# Side-chain swaps in a minibinder for an AAA domain-containing protein

The target is an AAA domain-containing protein from Bacillota.

Target sequence: MIKAIENALKSMGQRKVLFIIGDHLIGKTKLIKEFLKNNYGEENIHKHYIDVGIYIKDRVNKGYLDTYEIYPEEFKADAEVFFKELVDEKYNDSNIIVFDHMEFLLSEKYTGWIRILDKKAMEENTAIVIVPSEYKDSLPLRAYKYIEM

Starting binder sequence: LEEVLRRARELGASDERIANMRAFYDAIQGIIEELAAGASERQAAARRDVFGAVVVDSFARQLRLVDGVSPEGIEEVARLAAREF

Structure prediction before any mutation:
């Protein structure tokens, strides 16, 4: 599996977004962290791996929202804004980022995150996106390389 | 949670599917608990609603992977799941 990731990354064109798709308990996170360890060293995994769920949780918890009530409709818009800020920040320090636990953004009504990543990928950056199987039908897989576990 | 998963199993979800639903539920509940620890009761409830909706959507989507589950059955499980939050 790690070799398949390496080969896919080498064979991608200008649109360097790779999806890794699999059910929740198939071991996607373990696989990608092993890939990062092998390619960048264990001490550098944190520079390349982002738990998007934890990031969004931390943004909600940071206190600029102390005075706001979060409503479901506003959260969806806010989550996309948080994601853009995350992406802009992380690609300042690295050109390859793994985005794990994207469930907050993975809906049929929520396609802005793909455009955010695609723009960065066209600027010589690489994104690897970890996706649970139940969200596969929401992805534009004809346009992107993917590995299914 | 057990009522939700029992109903999903009755609708045809395999033991493997049930394990995946439970794993995701446990992960999101961990996030909710961390957010509640640092929040007022009102903030904790709102955060529970927001993150609970993610579980509800996931359960519906996971049941759409199961052959033969009707839309009505999926909606029933989603409604039961929403009660957990």
């Amino acid at each position: 599996m790690i070799k398949a990731i390496e080969n896919a990354l080498k064979s991608m064109g200008q649109r360097k977004v790779l999806f890794i798709i699999g059910d929740h308990l198939i071991g996607k996170t373990k696989l990608i962290k092993e890939f990062l360890k092998n390619n960048y060293g264990e001490e550098n995994i944190h520079k390349h791996y982002i738990d998007v769920g934890i990031y969004i949780k931390d943004r909600v918890n940071k206190g600029y929202l102390d005075t706001y009530e979060i409503y479901p409709e506003e959260f969806k818009a806010d989550a996309e804004v948080f994601f853009k800020e995350l992406v802009d920040e992380k690609y300042n320090d690295s050109n390859i980022i793994v985005f794990d636990h994207m469930e907050f953004l993975l809906s049929e009504k929520y396609t802005g995150w793909i455009r955010i990543l695609d723009k960065k990928a066209m600027e010589e950056n690489t994104a690897i996106v970890i996706v649970p199987s139940e969200y596969k039908d929401s992805l534009p897989l004809r346009a992107y390389k993917y590995i299914e576990m | 949670l057990e009522e939700v998963l029992r109903r999903a199993r009755e609708l045809g979800a395999s033991d493997e599917r049930i394990a995946n639903m439970r794993a995701f539920y446990d992960a999101i509940q961990g996030i909710i608990e961390e957010l509640a620890a640092g929040a007022s009761e009102r903030q904790a409830a709102a955060r529970r609603d927001v993150f609970g909706a993610v579980v509800v959507d996931s359960f519906a989507r996971q049941l759409r992977l199961v052959d033969g589950v009707s839309p009505e059955g999926i909606e029933e499980v989603a409604r039961l799941a929403a009660r957990e939050f």

Every structure and outcome here is a computational prediction, not a laboratory measurement.

## Round 1: R61G

Is R61G an upgrade over the starting design for predicted binding? No, it is a large downgrade.

R61, on binder helix 3, lies against target E134 and Y135 and hydrogen-bonds to S138. With glycine, the binder has no reliably predicted placement. Losing the side chain is the likely cause, though glycine may also loosen the helix. The start remains the working design, meaning the best so far.

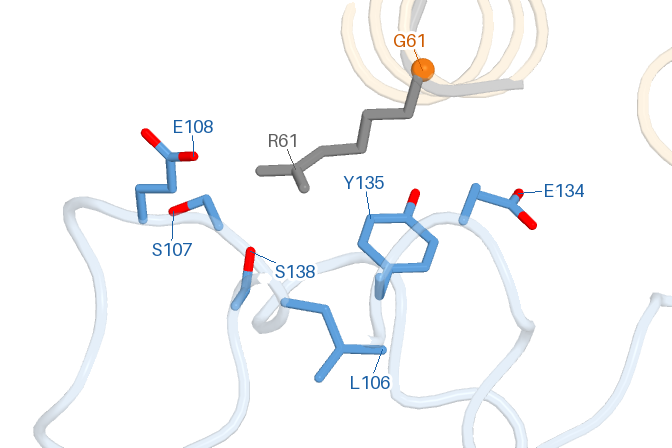
R61G is overlaid on the earlier pose, with the old side chain gray, the new residue orange, and target residues including E134, Y135 and S138 blue. In every panel, a dashed line is a polar contact in that particular model; the description keeps to bonds found in a majority of the models.

## Round 2: V50I

Judge the V50I variant: does predicted binding drop? Yes, it drops, so V50 stays.

On binder helix 3, valine touches target P72 and F75. Isoleucine keeps both and also reaches Y68, so the contacts alone do not explain the decline. The extra bulk may fit less comfortably.

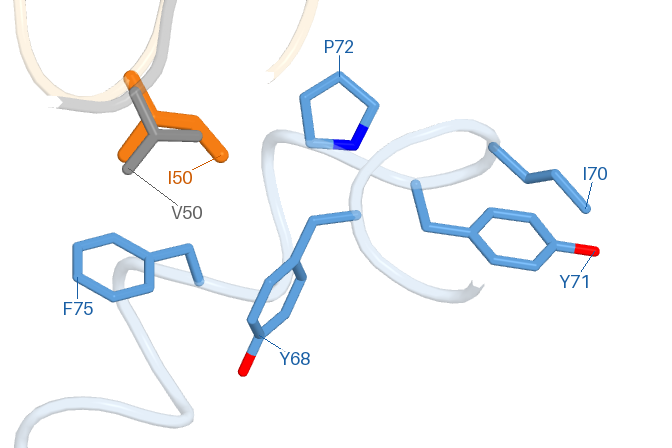
V50I is shown with target Y68, P72 and F75.

## Round 3: R17N

Is modelled binding preserved, improved or reduced following R17N? It is greatly reduced, and the swap is discarded.

R17, on binder helix 2, forms a salt bridge with target D23. Asparagine is shorter and neutral, and the variant's position on the target becomes uncertain. The charge pair probably helps anchor this helix.

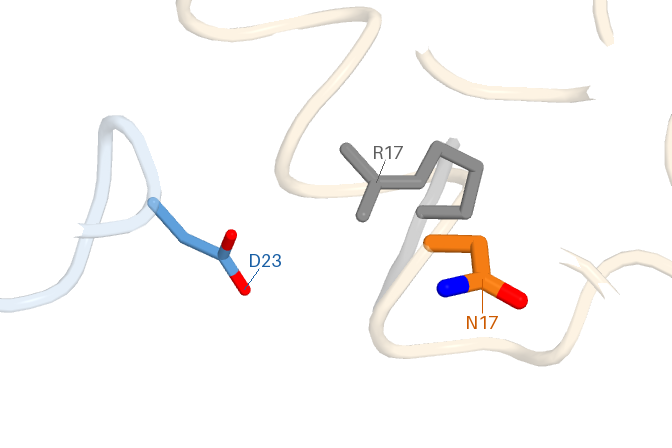
R17N is shown with target D23.

## Round 4: N20T

What does N20T do to predicted binding? It weakens it severely, so N20 stays.

N20, on binder helix 2, nestles against the target loop from D23 to L25 and hydrogen-bonds to the backbone of H24 and L25. Threonine yields no dependable model of the complex. Its short, branched side chain probably cannot reproduce the amide's bonding geometry.

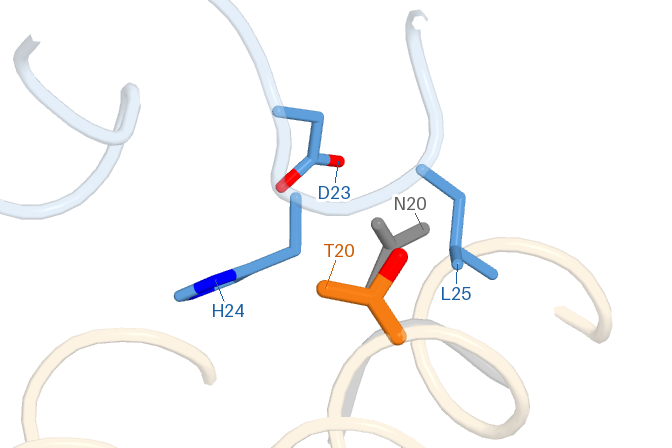
N20T is overlaid on the earlier pose beside target D23, H24 and L25.

## Round 5: S58L

With S58L, is the binder expected to become less sticky toward the target? Yes, far less sticky, and the swap is set aside.

S58, on binder helix 3, hydrogen-bonds to target E134. With leucine, no convincing bound arrangement emerges. Replacing a small hydroxyl with a bulky hydrocarbon beside a carboxylate plausibly both removes the bond and crowds the site.

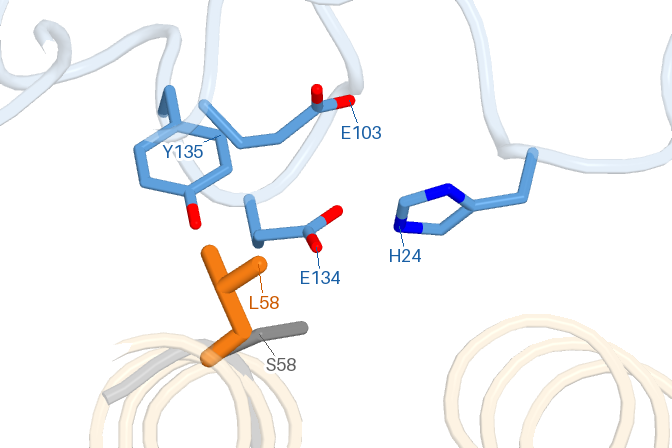
S58L is overlaid on the earlier pose near target H24, E103, E134 and Y135.

## Round 6: S58N

What is the call on S58N: keep, cut or indifferent? Cut, because predicted binding worsens.

Asparagine preserves serine's hydrogen bond to target E134 and adds another to Y135. However, binder Q62 loses its bond to target E134, and binder V54 leaves target E103. Binder R61 gains a salt bridge to target D137, while binder E16 nears the like-charged target D23. Together with leucine's result, this suggests that position 58 needs to be small as well as polar.

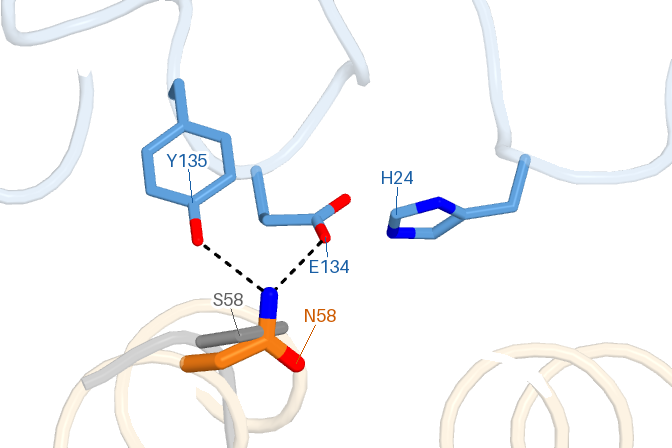
S58N is shown with target H24, E134 and Y135.

## Round 7: L35Y

Is L35Y an upgrade over the working design for computed binding? No, it is a downgrade, so L35 stays.

L35, on binder helix 2, rests against target K57, V60 and N61. Tyrosine adds a hydrogen bond to the K57 backbone but gives up V60. Among other shifts, binder V54 loses target E103. Leucine's nonpolar fit may be worth more than the added bond.

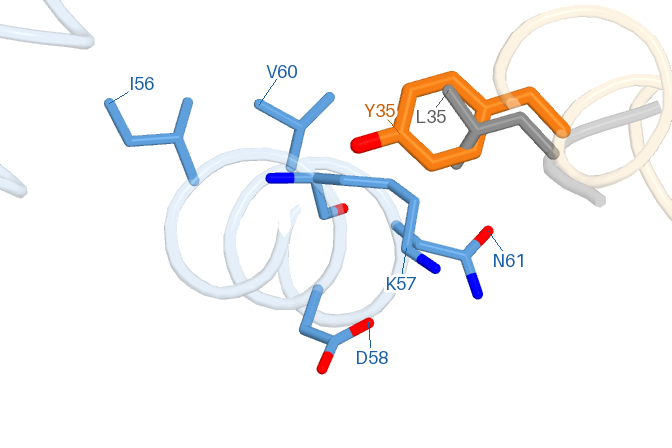
L35Y is shown with target K57, V60 and N61.

## Round 8: A27Y

Judge the A27Y variant: does predicted binding drop? No, it climbs sharply, and this variant becomes the working design.

A27, on binder helix 2, makes no consistent contact with the target. Tyrosine reaches target D51 and H101 and hydrogen-bonds to D51. Its ring probably fills unused space while presenting a hydroxyl to the carboxylate. Elsewhere, binder D57 gains a hydrogen bond to target Y135, and binder E16 approaches the similarly negative target D23.

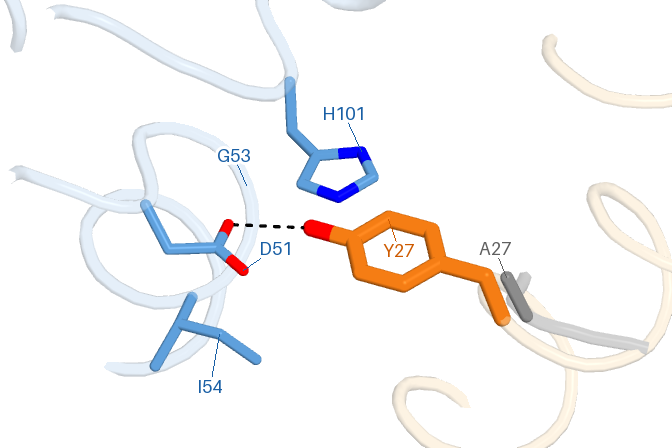
A27Y is shown with target D51, G53, I54 and H101.

## Round 9: A23Y

Is modelled binding preserved, improved or reduced following A23Y? It is roughly preserved, and the working design keeps A23.

On binder helix 2, alanine touches target L25, while tyrosine also reaches H24 and H101. The site appears to have room for a ring, but broader contact brings no clear benefit.

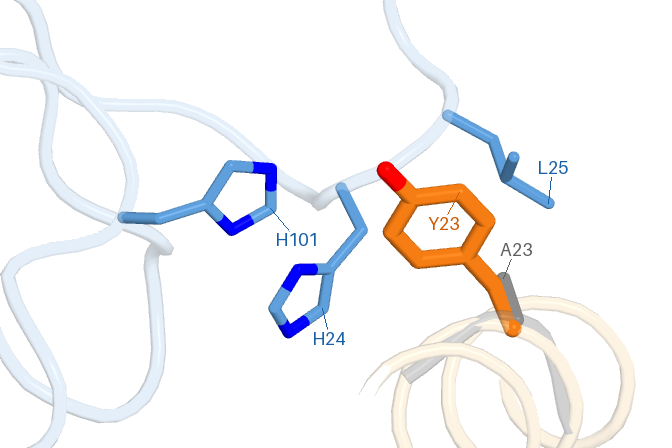
A23Y is shown with target H24, L25 and H101.

## Round 10: I28E

What does I28E do to predicted binding? It weakens it greatly, so I28 stays.

In the working design, I28 on binder helix 2 has no persistent target partner. Glutamate puts a negative charge near target E103, making repulsion a likely cause. Other contacts rearrange too: binder D57 loses target Y135, and binder R47 loses target V60.

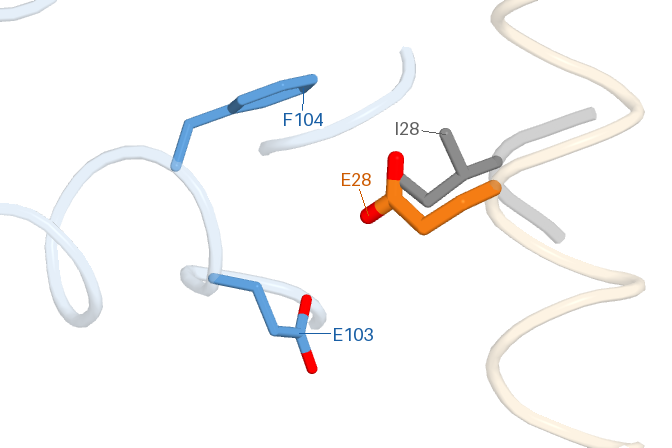
I28E is shown with target E103 and F104.

## Round 11: Q62R

With Q62R, is the binder expected to become less sticky? Yes, much less, and the swap is dropped.

Q62, on binder helix 3, touches and hydrogen-bonds to target E134. Arginine forms salt bridges with target E134 and D23, but binder R17 loses its own bridge to D23, and binder L65 leaves target S133. The new arginine may compete with R17 for its partner.

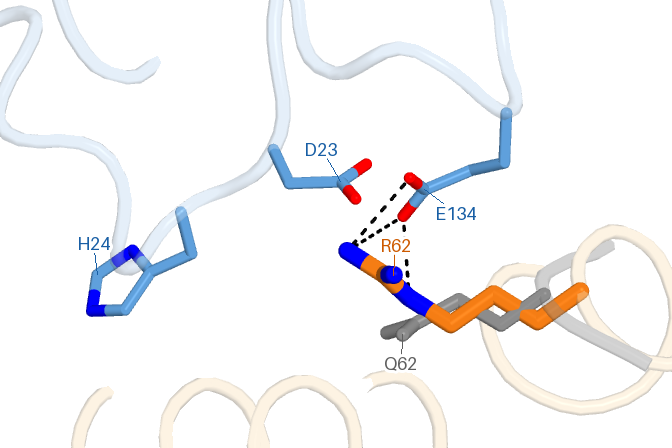
Q62R is shown with target D23, H24 and E134.

## Round 12: Y27N

What is the call on Y27N: keep, cut or indifferent? Cut, since computed binding becomes far worse.

Binder Y27 lies against target D51 and H101 and hydrogen-bonds to D51, whereas asparagine holds no lasting contact. Binder D57 also switches its hydrogen bond from target Y135 to S107. Polarity without tyrosine's reach seems insufficient.

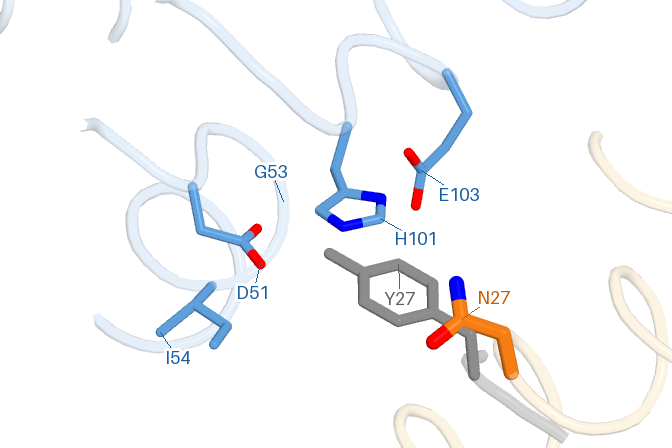
Y27N is shown with target D51, H101 and E103.

## Round 13: E34D

Is E34D an upgrade over the working design for predicted binding? No, it is a sideways move, so E34 stays.

At this position on binder helix 2, either acid touches target K57 and forms a salt bridge with it. The flexible lysine can probably accommodate the shorter partner.

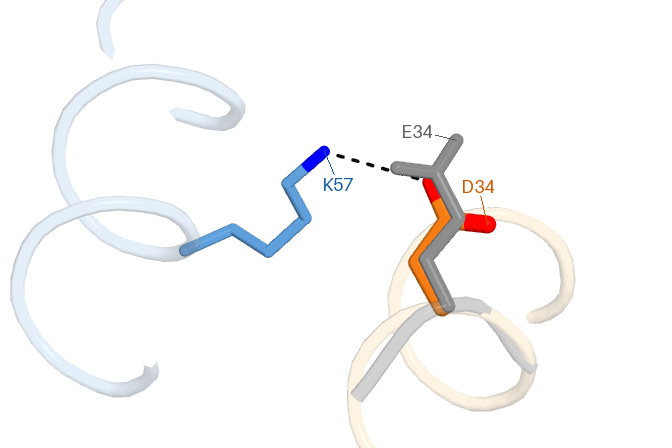
E34D is shown with target K57.

## Round 14: Y27H

Judge the Y27H variant: does modelled binding drop? Yes, steeply, so binder Y27 stays.

Histidine retains tyrosine's contact with target H101 but loses D51 entirely. Binder F51 also parts from target F75, and binder D57 from target Y135. Alanine, asparagine and histidine all miss target D51, which suggests that reaching it is central to tyrosine's advantage.

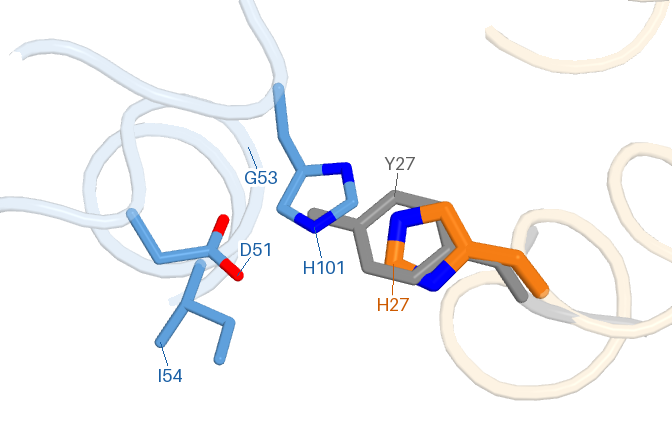
Y27H is shown with target D51, G53, I54 and H101.

## Round 15: D49R

Is predicted binding preserved, improved or reduced following D49R? It is improved, and the swap joins A27Y in the working design.

Neither aspartate nor arginine at this position on binder helix 3 steadily touches the target, so direct contacts do not explain the gain. Reversing the charge might suit acidic target residues such as E69 at a distance, or stabilize the binder's own helix.

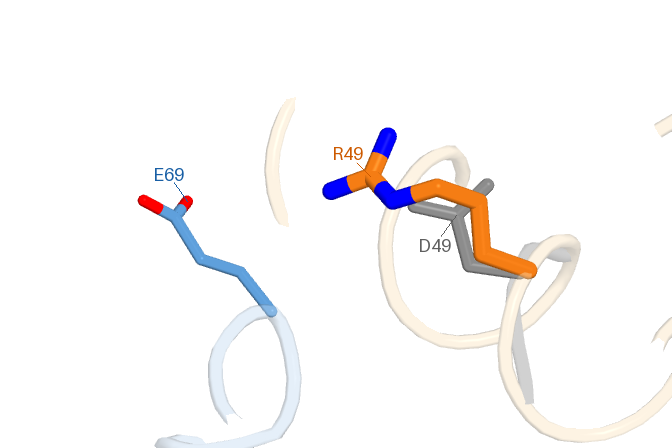
D49R is shown with target E69.

## Round 16: Q62R

What does Q62R do to predicted binding now that the binder carries R49? It again weakens it greatly, so Q62 stays.

Arginine replaces glutamine's hydrogen bond to target E134 with salt bridges to E134 and D23. As before, binder R17 loses target D23 and binder L65 loses target S133. Binder N20 also stops packing against target H24. The repeat supports the idea of competition for D23.

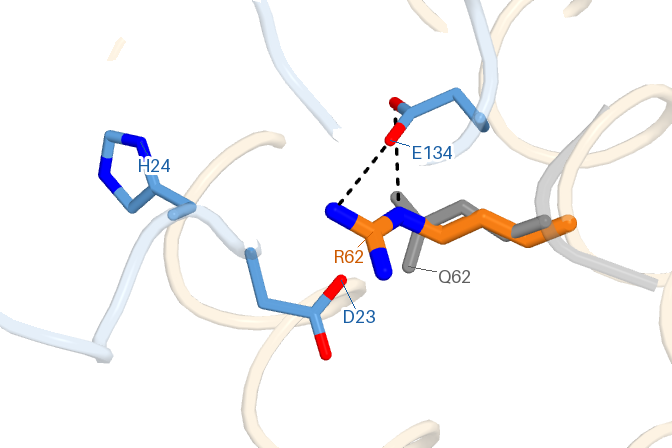
Q62R is shown beside target D23, H24 and E134.

## Round 17: A19W

With A19W, is the binder expected to become less sticky? No, it is about equally sticky, and the swap is not carried forward.

A19, on binder helix 2, only grazes target L25, and the much larger tryptophan does no more. Some contacts shift elsewhere, but this position probably lies at the rim, where bulk matters little.

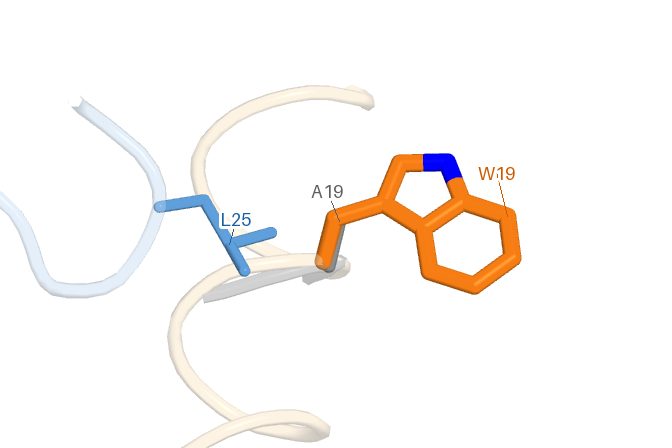
A19W is shown with target L25.

## Round 18: F24N

What is the call on F24N: keep, cut or indifferent? Indifferent, as predicted binding is essentially flat, so F24 stays.

F24, on binder helix 2, contacts target H24 and E103, while asparagine keeps only H24. Among other changes, binder D57 loses its bond to target Y135, and binder I31 gains target F104. Either the ring contributes little or the new contacts compensate.

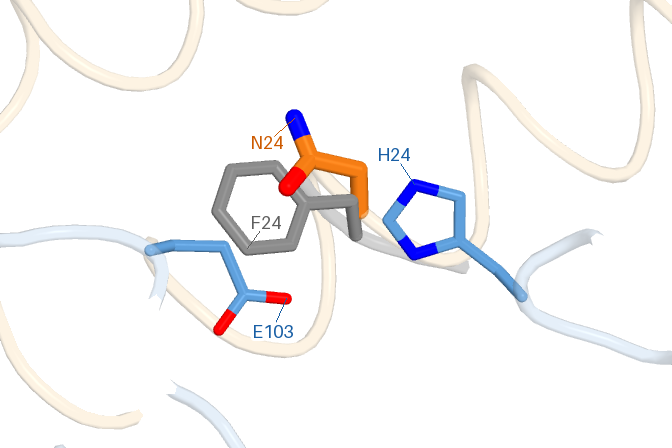
F24N is shown with target H24 and E103.

## What this target wants from a binder

The best design overall carries A27Y and D49R, and its predicted binding is far better than the start's.

Final binder sequence: LEEVLRRARELGASDERIANMRAFYDYIQGIIEELAAGASERQAAARRRVFGAVVVDSFARQLRLVDGVSPEGIEEVARLAAREF

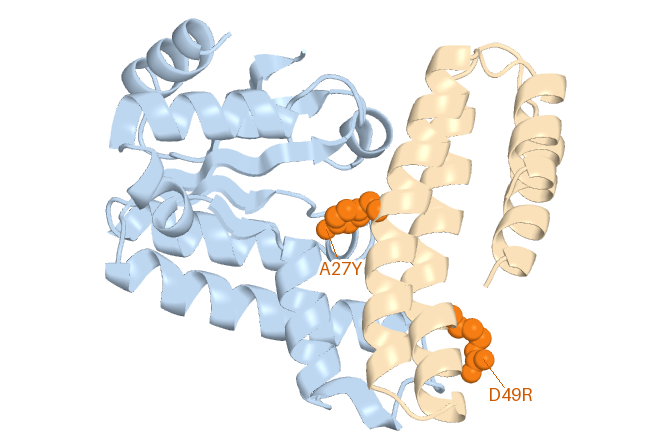
The final complex shows the target in pale blue and the binder in pale orange, with the A27Y and D49R side chains as orange spheres.

On binder helix 2, the predictions favor arginine at 17 to pair with target D23, asparagine at 20 to bond to the backbone of target H24 and L25, and tyrosine at 27 to reach target D51 and H101. Leucine suits position 35 better than tyrosine, and either acid at 34 can serve target K57. Binder positions 19, 23 and 24 tolerate the swaps tried, without benefit.

On binder helix 3, they favor a small polar serine at 58 and a neutral glutamine at 62, both bonding to target E134, with a long arginine at 61 lying along target E134 and Y135. Valine is preferred to isoleucine at 50, and arginine to aspartate at 49, though the contacts leave the reasons open.

The predictions argue against shortening binder residues 17, 27 or 61, replacing the amide at 20 with threonine, or enlarging 35, 50 or 58. They also disfavor an acid at 28 beside target E103, and an arginine at 62, whose new salt bridges appear to come at the expense of binder R17's hold on target D23.